Scientist: How does a small protein cover a greasy patch of helix while also accommodating the charged side chains around it? That is the problem posed by our target, an RNA polymerase sigma factor 70 region 4 type 2 domain-containing protein from Salinicoccus.

The target sequence is: MISSLIMDISGSSGADKEVFDDLKTLESDIRTWVLGDEFSHVDYRMGDELFVLSSIPHNTLFISIYAKLLWPHNDFPLKCSFHTADVEPPAGDPEQWSHQSIKDTREALGKIKKSAIQDFASPGLPDRIAIPLMYLTDIINNMTPLQREVALLKLSGRRQTDIARILDKNESTVSAHYSKSRGRQFGIITAFLSDYYGTSGGALHGRFGETVEGRFRS

The starting minibinder, of 70 residues, is: MTKKEAKEMNFHRFVAIADKKVDEADDDEEAAELFFEQVAKFPGYIQYLREADANGDDEDPSDAFDRHFG

The two are predicted to dock like this:
Amino acid sequence: MISSLIMDISGSSGADKEVFDDLKTLESDIRTWVLGDEFSHVDYRMGDELFVLSSIPHNTLFISIYAKLLWPHNDFPLKCSFHTADVEPPAGDPEQWSHQSIKDTREALGKIKKSAIQDFASPGLPDRIAIPLMYLTDIINNMTPLQREVALLKLSGRRQTDIARILDKNESTVSAHYSKSRGRQFGIITAFLSDYYGTSGGALHGRFGETVEGRFRS
Amino acid sequence: MTKKEAKEMNFHRFVAIADKKVDEADDDEEAAELFFEQVAKFPGYIQYLREADANGDDEDPSDAFDRHFG
Repeated sequence: MISSLIMDISGSSGADKEVFDDLKTLESDIRTWVLGDEFSHVDYRMGDELFVLSSIPHNTLFISIYAKLLWPHNDFPLKCSFHTADVEPPAGDPEQWSHQSIKDTREALGKIKKSAIQDFASPGLPDRIAIPLMYLTDIINNMTPLQREVALLKLSGRRQTDIARILDKNESTVSAHYSKSRGRQFGIITAFLSDYYGTSGGALHGRFGETVEGRFRS
Repeated sequence: MTKKEAKEMNFHRFVAIADKKVDEADDDEEAAELFFEQVAKFPGYIQYLREADANGDDEDPSDAFDRHFG
């Protein structure tokens, strides 16, 4: 089983250096998340595209969710195409790998490139999964910086009392920003996706949590 | 209004309806049930629009939305 992810920046021709620097940082973060997999590959392509392979089935959906949540540029949203196929890992250089599963992943990405409501695509994605992912797109792309910080800490496993302490805010402020960000819907959707794809987060979630902790270290 | 524009506008109407249902729920289990009840209606609405178009039905997409979600 190989899970693939192709991500690019929407509207990258108008983006400044900071946006591309942040994409490089994201590449580095994703590399740390998948490093322990039996097989993984991450590369940065053509100045505005990330390519990820993992031997963990359906891992790349959750990588894309974590990546979008870390991504602060609402004007230049990440477009993400994820796929899991029953194929052997590449025998040669992963950068030269041209399997049909990668072509299918790229074709799906092309279909959402200009969408205002879809940042997540997959080959053959059923509507019952696509619609929650469009909802998740709306949630993430409308977060304020503080709402995003609260969401990151919550997803990494912090309680609201810890989040308040980390951000130097009142618990009532944290609770209000969690509610305004539609945190309940975020949790409902991500729990549903985890159940549907049979993934519990495991090592990926733990590595993502380390990235989040590093961001808020004082 | 194009069908793409109607789909995008009606997606935001769907979000507003689903958010209200979640806000009305007493606990997280009920919130999930109400949320996914709304999610299940959206594919049916899209399929209805495809069939109406193929049959030459000129119904306003917003009226069709209201019937499916109203």

Colleague: The target offers nonpolar surface at I131, P132, M134, Y135, I188, I189 and F192, all in helices, and at I117 in a loop. Its charges include D127, R128, D138, R182 and R184. The binder meets this site mainly with helices 1 and 2. Every structure and change in binding here is predicted, not measured. Each mutant is compared with the baseline, meaning the best design so far.

Scientist: Following F14→I, how does the binder compare with the starting baseline?

Colleague: It is predicted to bind comparably. In helix 1, F14 rests against the target's I131 and Y135, whereas the smaller isoleucine makes no lasting contact. The binder's F11 and V15 pick up contacts with Y135, which may compensate. The baseline keeps F14.

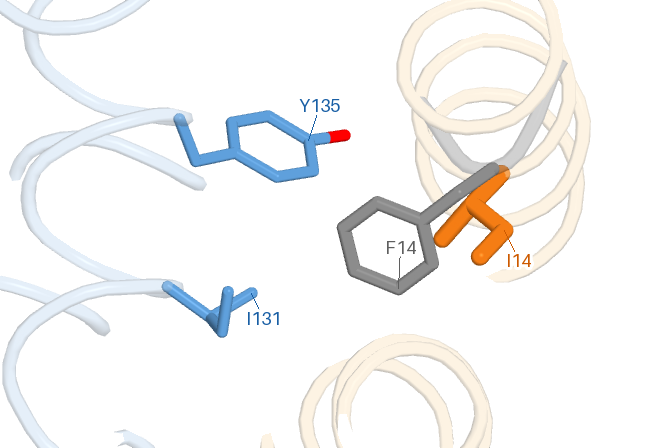
F14→I beside target I131 and Y135, with the old side chain in gray, the new one in orange and target residues in blue. Each close-up shows one of several predicted models, with close polar atoms joined by dashes; the text goes by what most predictions agree on, which may be fewer bonds.

Scientist: Can A6→S be regarded as beneficial for engaging the target?

Colleague: No, it is predicted to be inconsequential. Neither alanine nor serine keeps in touch with the target from this spot in helix 1, so the added hydroxyl has no evident partner there. A6 stays.

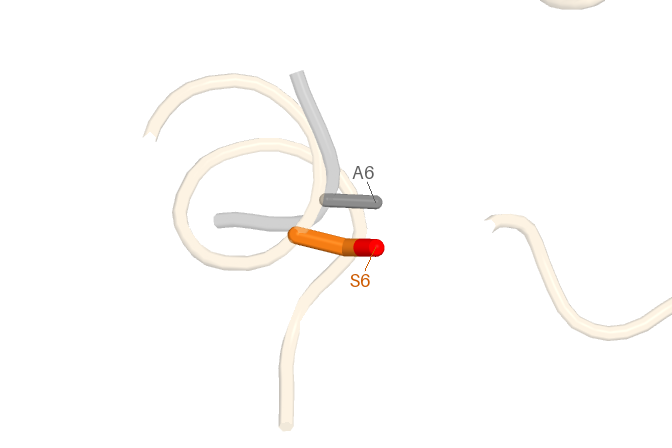
A6→S, with no target residue near enough to be drawn.

Scientist: Is D27→N expected to increase affinity?

Colleague: No, essentially no change is expected. The binder's loop residue D27 has a backbone hydrogen bond with target R184, while asparagine only grazes that arginine. Apparently neither this bond nor the negative charge is essential. The swap is not kept.

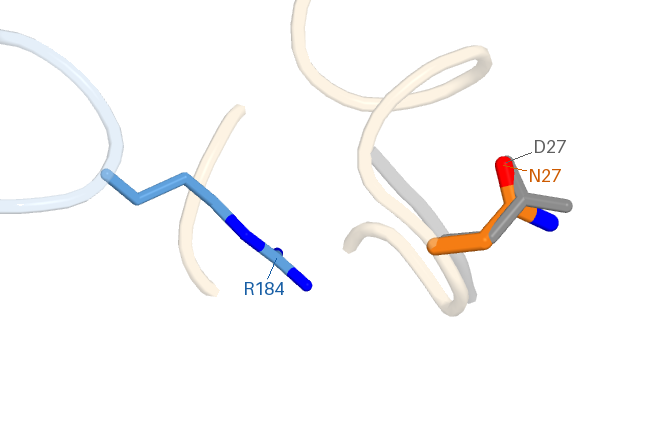
D27→N near target R184.

Scientist: What does K7→F do to affinity for the target?

Colleague: It raises predicted affinity by a large margin. The lysine in helix 1 has no stable target contact, but phenylalanine lies against target I117, and the binder's E8 gains a hydrogen bond to the backbone of target A116. The ring probably shields more of I117 from water and helps seat the helix against that loop. This mutant becomes the baseline.

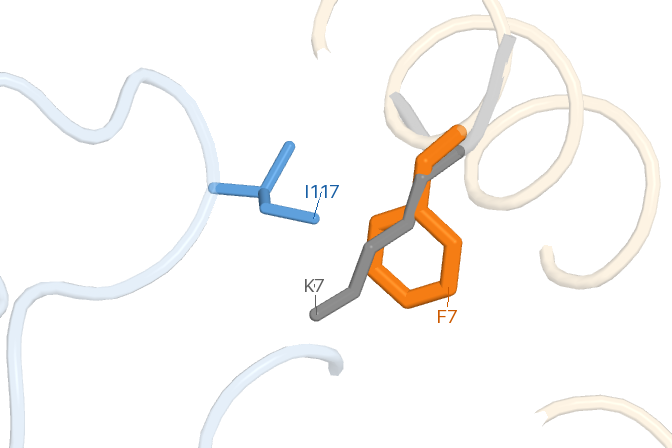
K7→F with target I117.

Scientist: Should I46→H be avoided?

Colleague: Yes, predicted binding drops. In helix 2, I46 brushes the target's D127 and I131, and histidine keeps only the faint contact with D127. A polar ring may suit the surroundings of I131 less well than an aliphatic chain does, though such light contacts make that a tentative explanation. I46 stays.

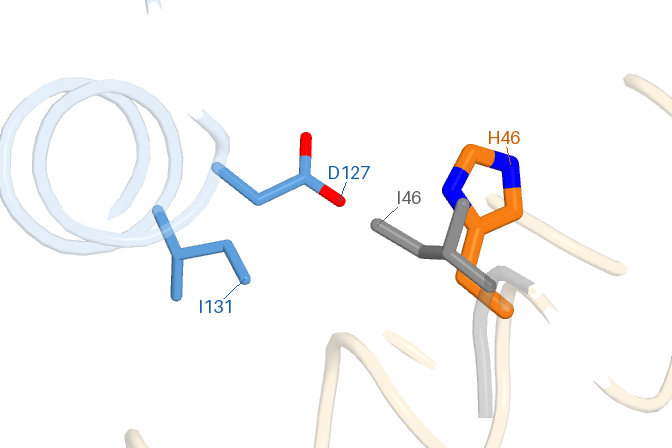
I46→H alongside target D127 and I131.

Scientist: Does binding survive P43→A intact?

Colleague: Yes, and it is predicted to improve. Both the baseline's proline and the new alanine only skim target D127 and I131, but the binder's I46 now settles against I131. Proline lacks the backbone NH used in helical hydrogen bonding, so alanine may let helix 2 adopt a shape that presents I46 better. The baseline now carries P43→A along with K7→F.

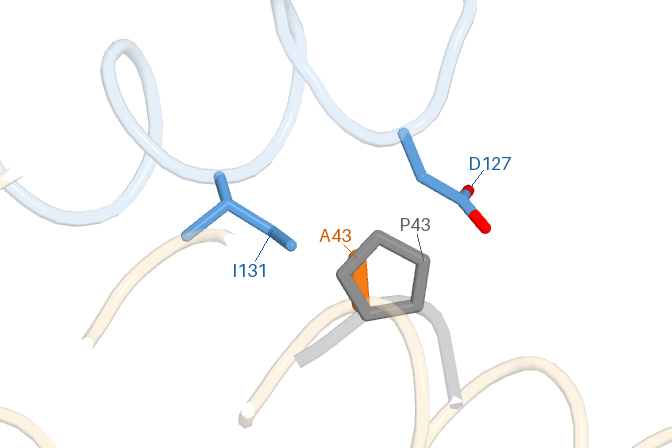
P43→A near target D127 and I131.

Scientist: Following A32→G, how does the mutant compare with that baseline?

Colleague: Its computed binding is comparable. The methyl group of A32, in helix 2, leans on target I188, and glycine hardly reaches it. That small contact appears dispensable, even with glycine's tendency to loosen helices. The baseline is unchanged.

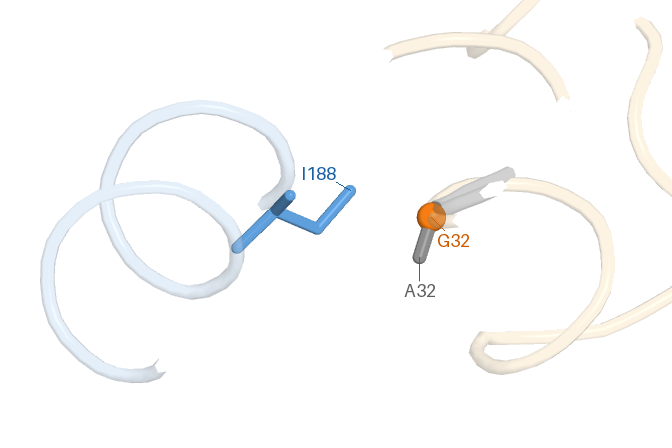
A32→G beside target I188.

Scientist: Can A25→Q be counted as beneficial?

Colleague: No, it makes little difference to the prediction. A25, in the binder's loop, is only just in contact with target R184. After the swap, both Q25 and its neighbour D26 form backbone hydrogen bonds with that arginine, while the binder's A31 loses its packing against it. This looks like an even trade, and A25 stays.

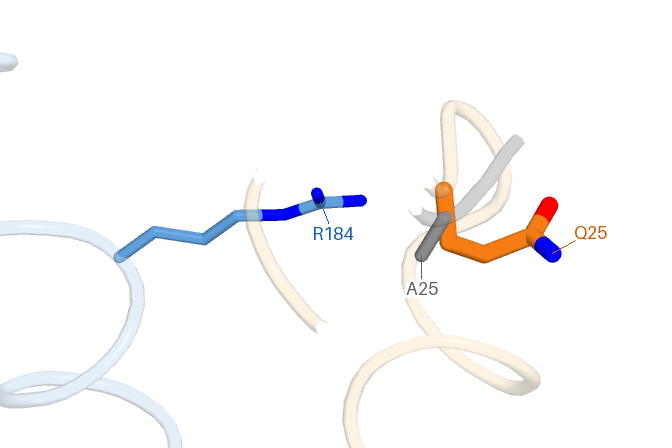
A25→Q with target R184.

Scientist: Is an increase in affinity expected from F11→R?

Colleague: No, a decrease is expected. F11, in helix 1, sits against target I117 and M134. Arginine keeps those contacts and adds a salt bridge to target D138, and the binder's K3 and K4 find new partners too. However, binder F7 comes away from I117, E8 loses its hydrogen bond to target A116, and V15 loses its backbone bond with target Y135. The new polar contacts seemingly fail to repay the disturbed fit along the helix. F11 is retained.

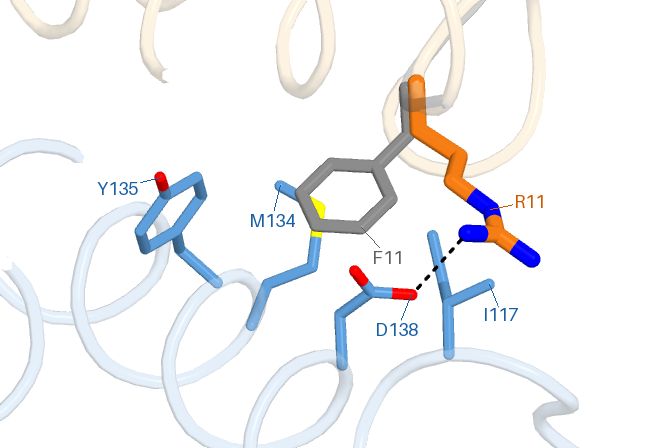
F11→R among target I117, M134, Y135 and D138.

Scientist: What does A32→E do to affinity?

Colleague: It leaves predicted affinity about where it is. Glutamate rests on target I188 as alanine does, presumably through the nonpolar stem of its side chain, and gains no salt bridge. With glycine also tolerated, this position seems undemanding. A32 remains.

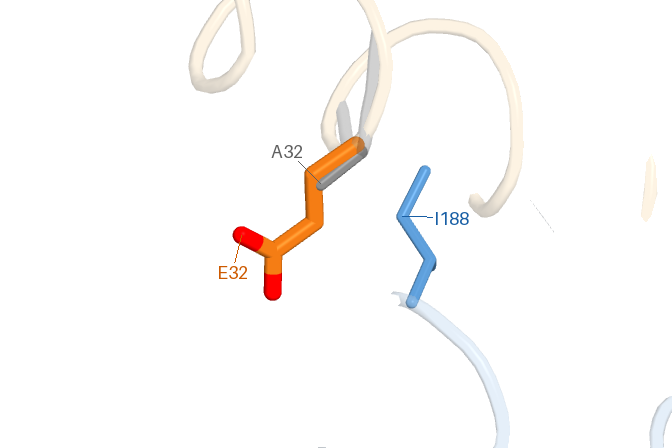
A32→E next to target I188.

Scientist: Should F35→W be avoided?

Colleague: Not necessarily, since it is modelled as neutral. From helix 2, F35 nestles against target Y135, I188 and I189. Tryptophan does the same and also reaches target P132, but the binder's V39 loses its own contact with P132. The larger ring may simply take over surface that is already covered. The baseline keeps F35.

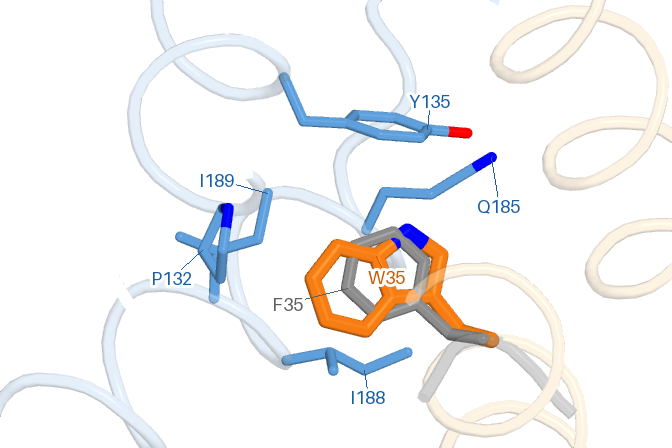
F35→W among target P132, Y135, Q185, I188 and I189.

Scientist: Does binding come through V15→L intact?

Colleague: Yes, it is predicted to hold about level. V15, in helix 1, has both packing and a backbone hydrogen bond with target Y135. Leucine keeps the packing and extends to target D138, but that bond goes. So do binder E8's bond to target A116 and binder D19's salt bridge with target R182. The added reach may offset those losses, but the swap is not carried forward.

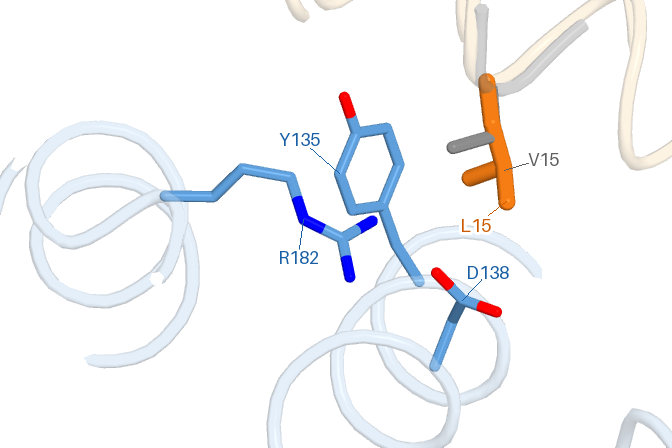
V15→L with target Y135, D138 and R182.

Scientist: After V22→I, how does binding compare with the baseline's?

Colleague: It is predicted to be much the same. At this helix 1 position, either residue lies against target R184 and Q185 and makes a backbone hydrogen bond with R184. The extra carbon finds no new partner, and V22 stays.

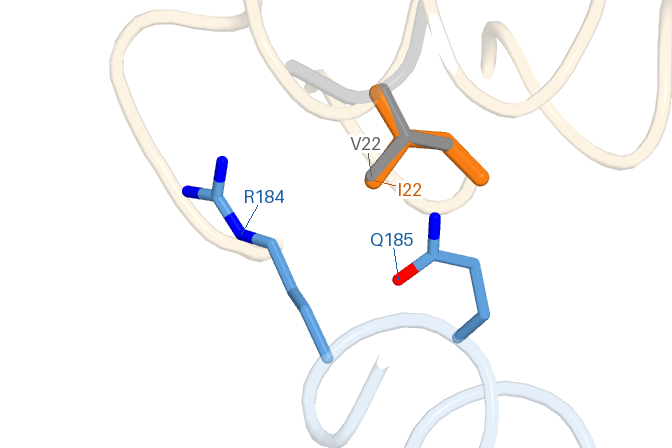
V22→I beside target R184 and Q185.

Scientist: Can V22→S be regarded as helpful for engaging the target?

Colleague: No, its computed effect is negligible. Serine gives up valine's packing, keeps the backbone bond with target R184, and hydrogen bonds to target Q185. The binder's D23 and F35 also gain contacts with Q185, while D19 loses its bond to it and E8 loses its bond to target A116. Polar contacts seem able to stand in for packing here. The baseline still has valine.

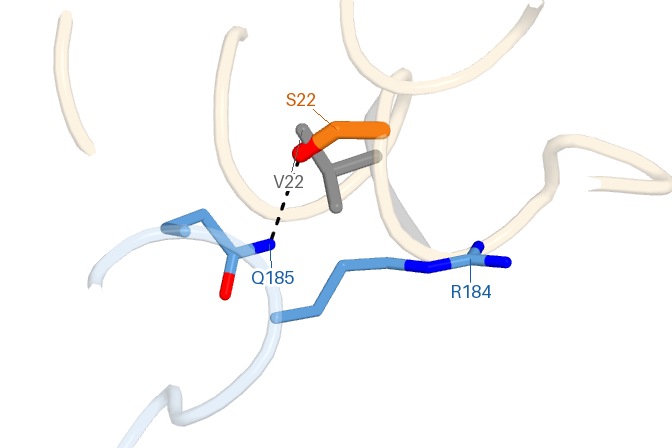
V22→S near target R184 and Q185.

Scientist: Is E33→I expected to increase affinity?

Colleague: No, it is expected to stay about the same. Neither side chain holds a target contact from this part of helix 2. Added hydrophobicity presumably offers little without a surface to bury it against. E33 is kept.

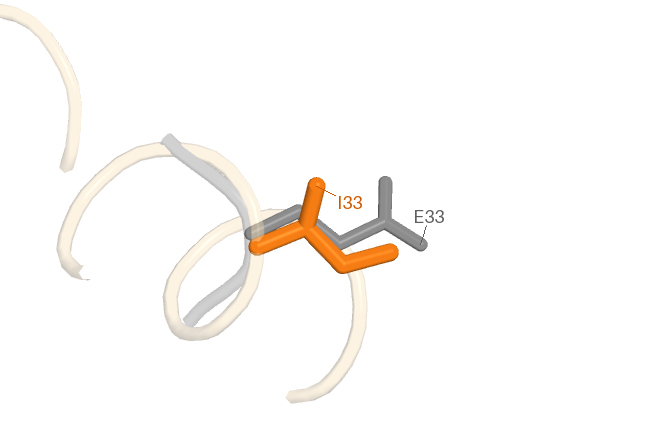
E33→I, with no target residue close enough to show.

Scientist: What does K4→D do to affinity?

Colleague: It leaves modelled affinity essentially alone. K4, in helix 1, hydrogen bonds to the backbone of target K114. Aspartate has no persistent contact, and binder E8's bond to target A116 disappears as well. Such bonds may be worth little where water can replace them. K4 stays.

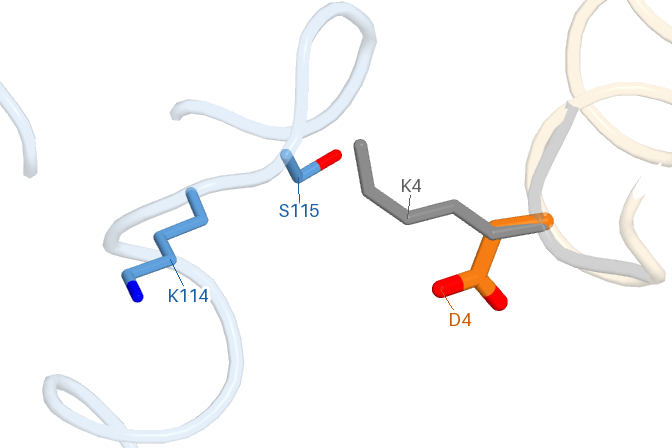
K4→D with target K114 and S115.

Scientist: Is F36→M a swap to avoid?

Colleague: Not necessarily; the prediction is neutral. In helix 2, F36 spans target I188 and F192. Methionine keeps only the F192 contact, and binder E8 again loses its bond to target A116. A flexible nonpolar chain appears adequate, perhaps because the binder's A32 and F35 still cover I188. The baseline retains F36.

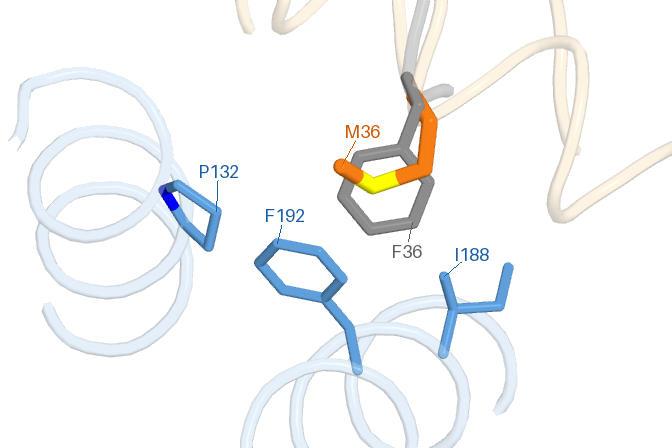
F36→M near target P132, I188 and F192.

Scientist: Does binding survive A40→D intact?

Colleague: Yes, it is predicted to be intact, with no real gain. A40, in helix 2, has no sustained target contact. Aspartate forms a salt bridge with target R128, while binder V15 loses its backbone bond with target Y135. That loss, or the cost of stripping water from the charges, may cancel the benefit. A40 stays.

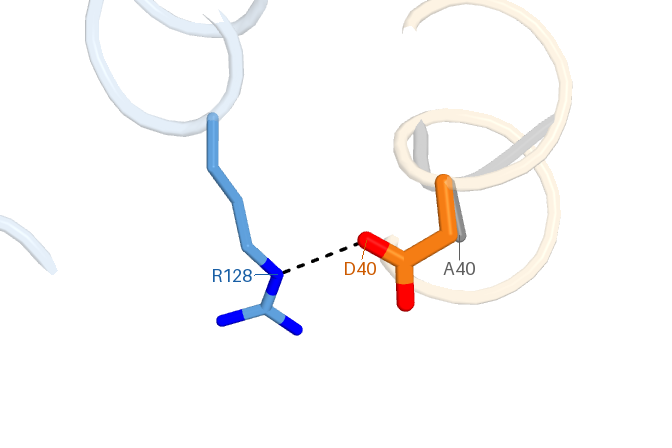
A40→D beside target R128.

Scientist: Which design is best overall?

Colleague: The mutant carrying K7→F and P43→A, which is predicted to bind far better than the start and has a confidently modelled interface.

Its sequence is: MTKKEAFEMNFHRFVAIADKKVDEADDDEEAAELFFEQVAKFAGYIQYLREADANGDDEDPSDAFDRHFG

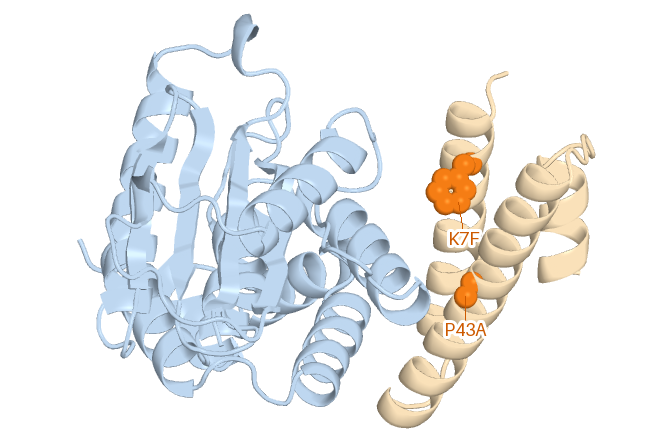
The whole final complex, with the target in pale blue, the binder in pale orange and the side chains from K7→F and P43→A as orange spheres.

Scientist: So what does this target want from a binder?

Colleague: The predictions favor nonpolar side chains placed where they meet its nonpolar surface. On binder helix 1, that means phenylalanine at 7 and 11 against target I117, with F11 also covering M134. On helix 2, they favor alanine over proline at 43, and isoleucine over histidine at 46, next to target I131. The binder's F35, F36, V39 and F42 cover much of the remaining patch. Either aromatic ring tried serves at 35, methionine is tolerated at 36, and isoleucine can replace the ring at 14.

Around that core, the final model pairs binder D19 with target R182, binder D28 with target R184, and binder R50 with target D127, though no swap tests those binder residues directly. Binder positions 22 and 32 accept both polar and nonpolar residues.

The predictions argue against arginine at 11, histidine at 46, and a return to lysine at 7 or proline at 43. They show no net reward for the mutants that add a salt bridge, or for hydrophobic bulk that misses the target. They favor covering the target's I117 and I131 while preserving the packing already in place.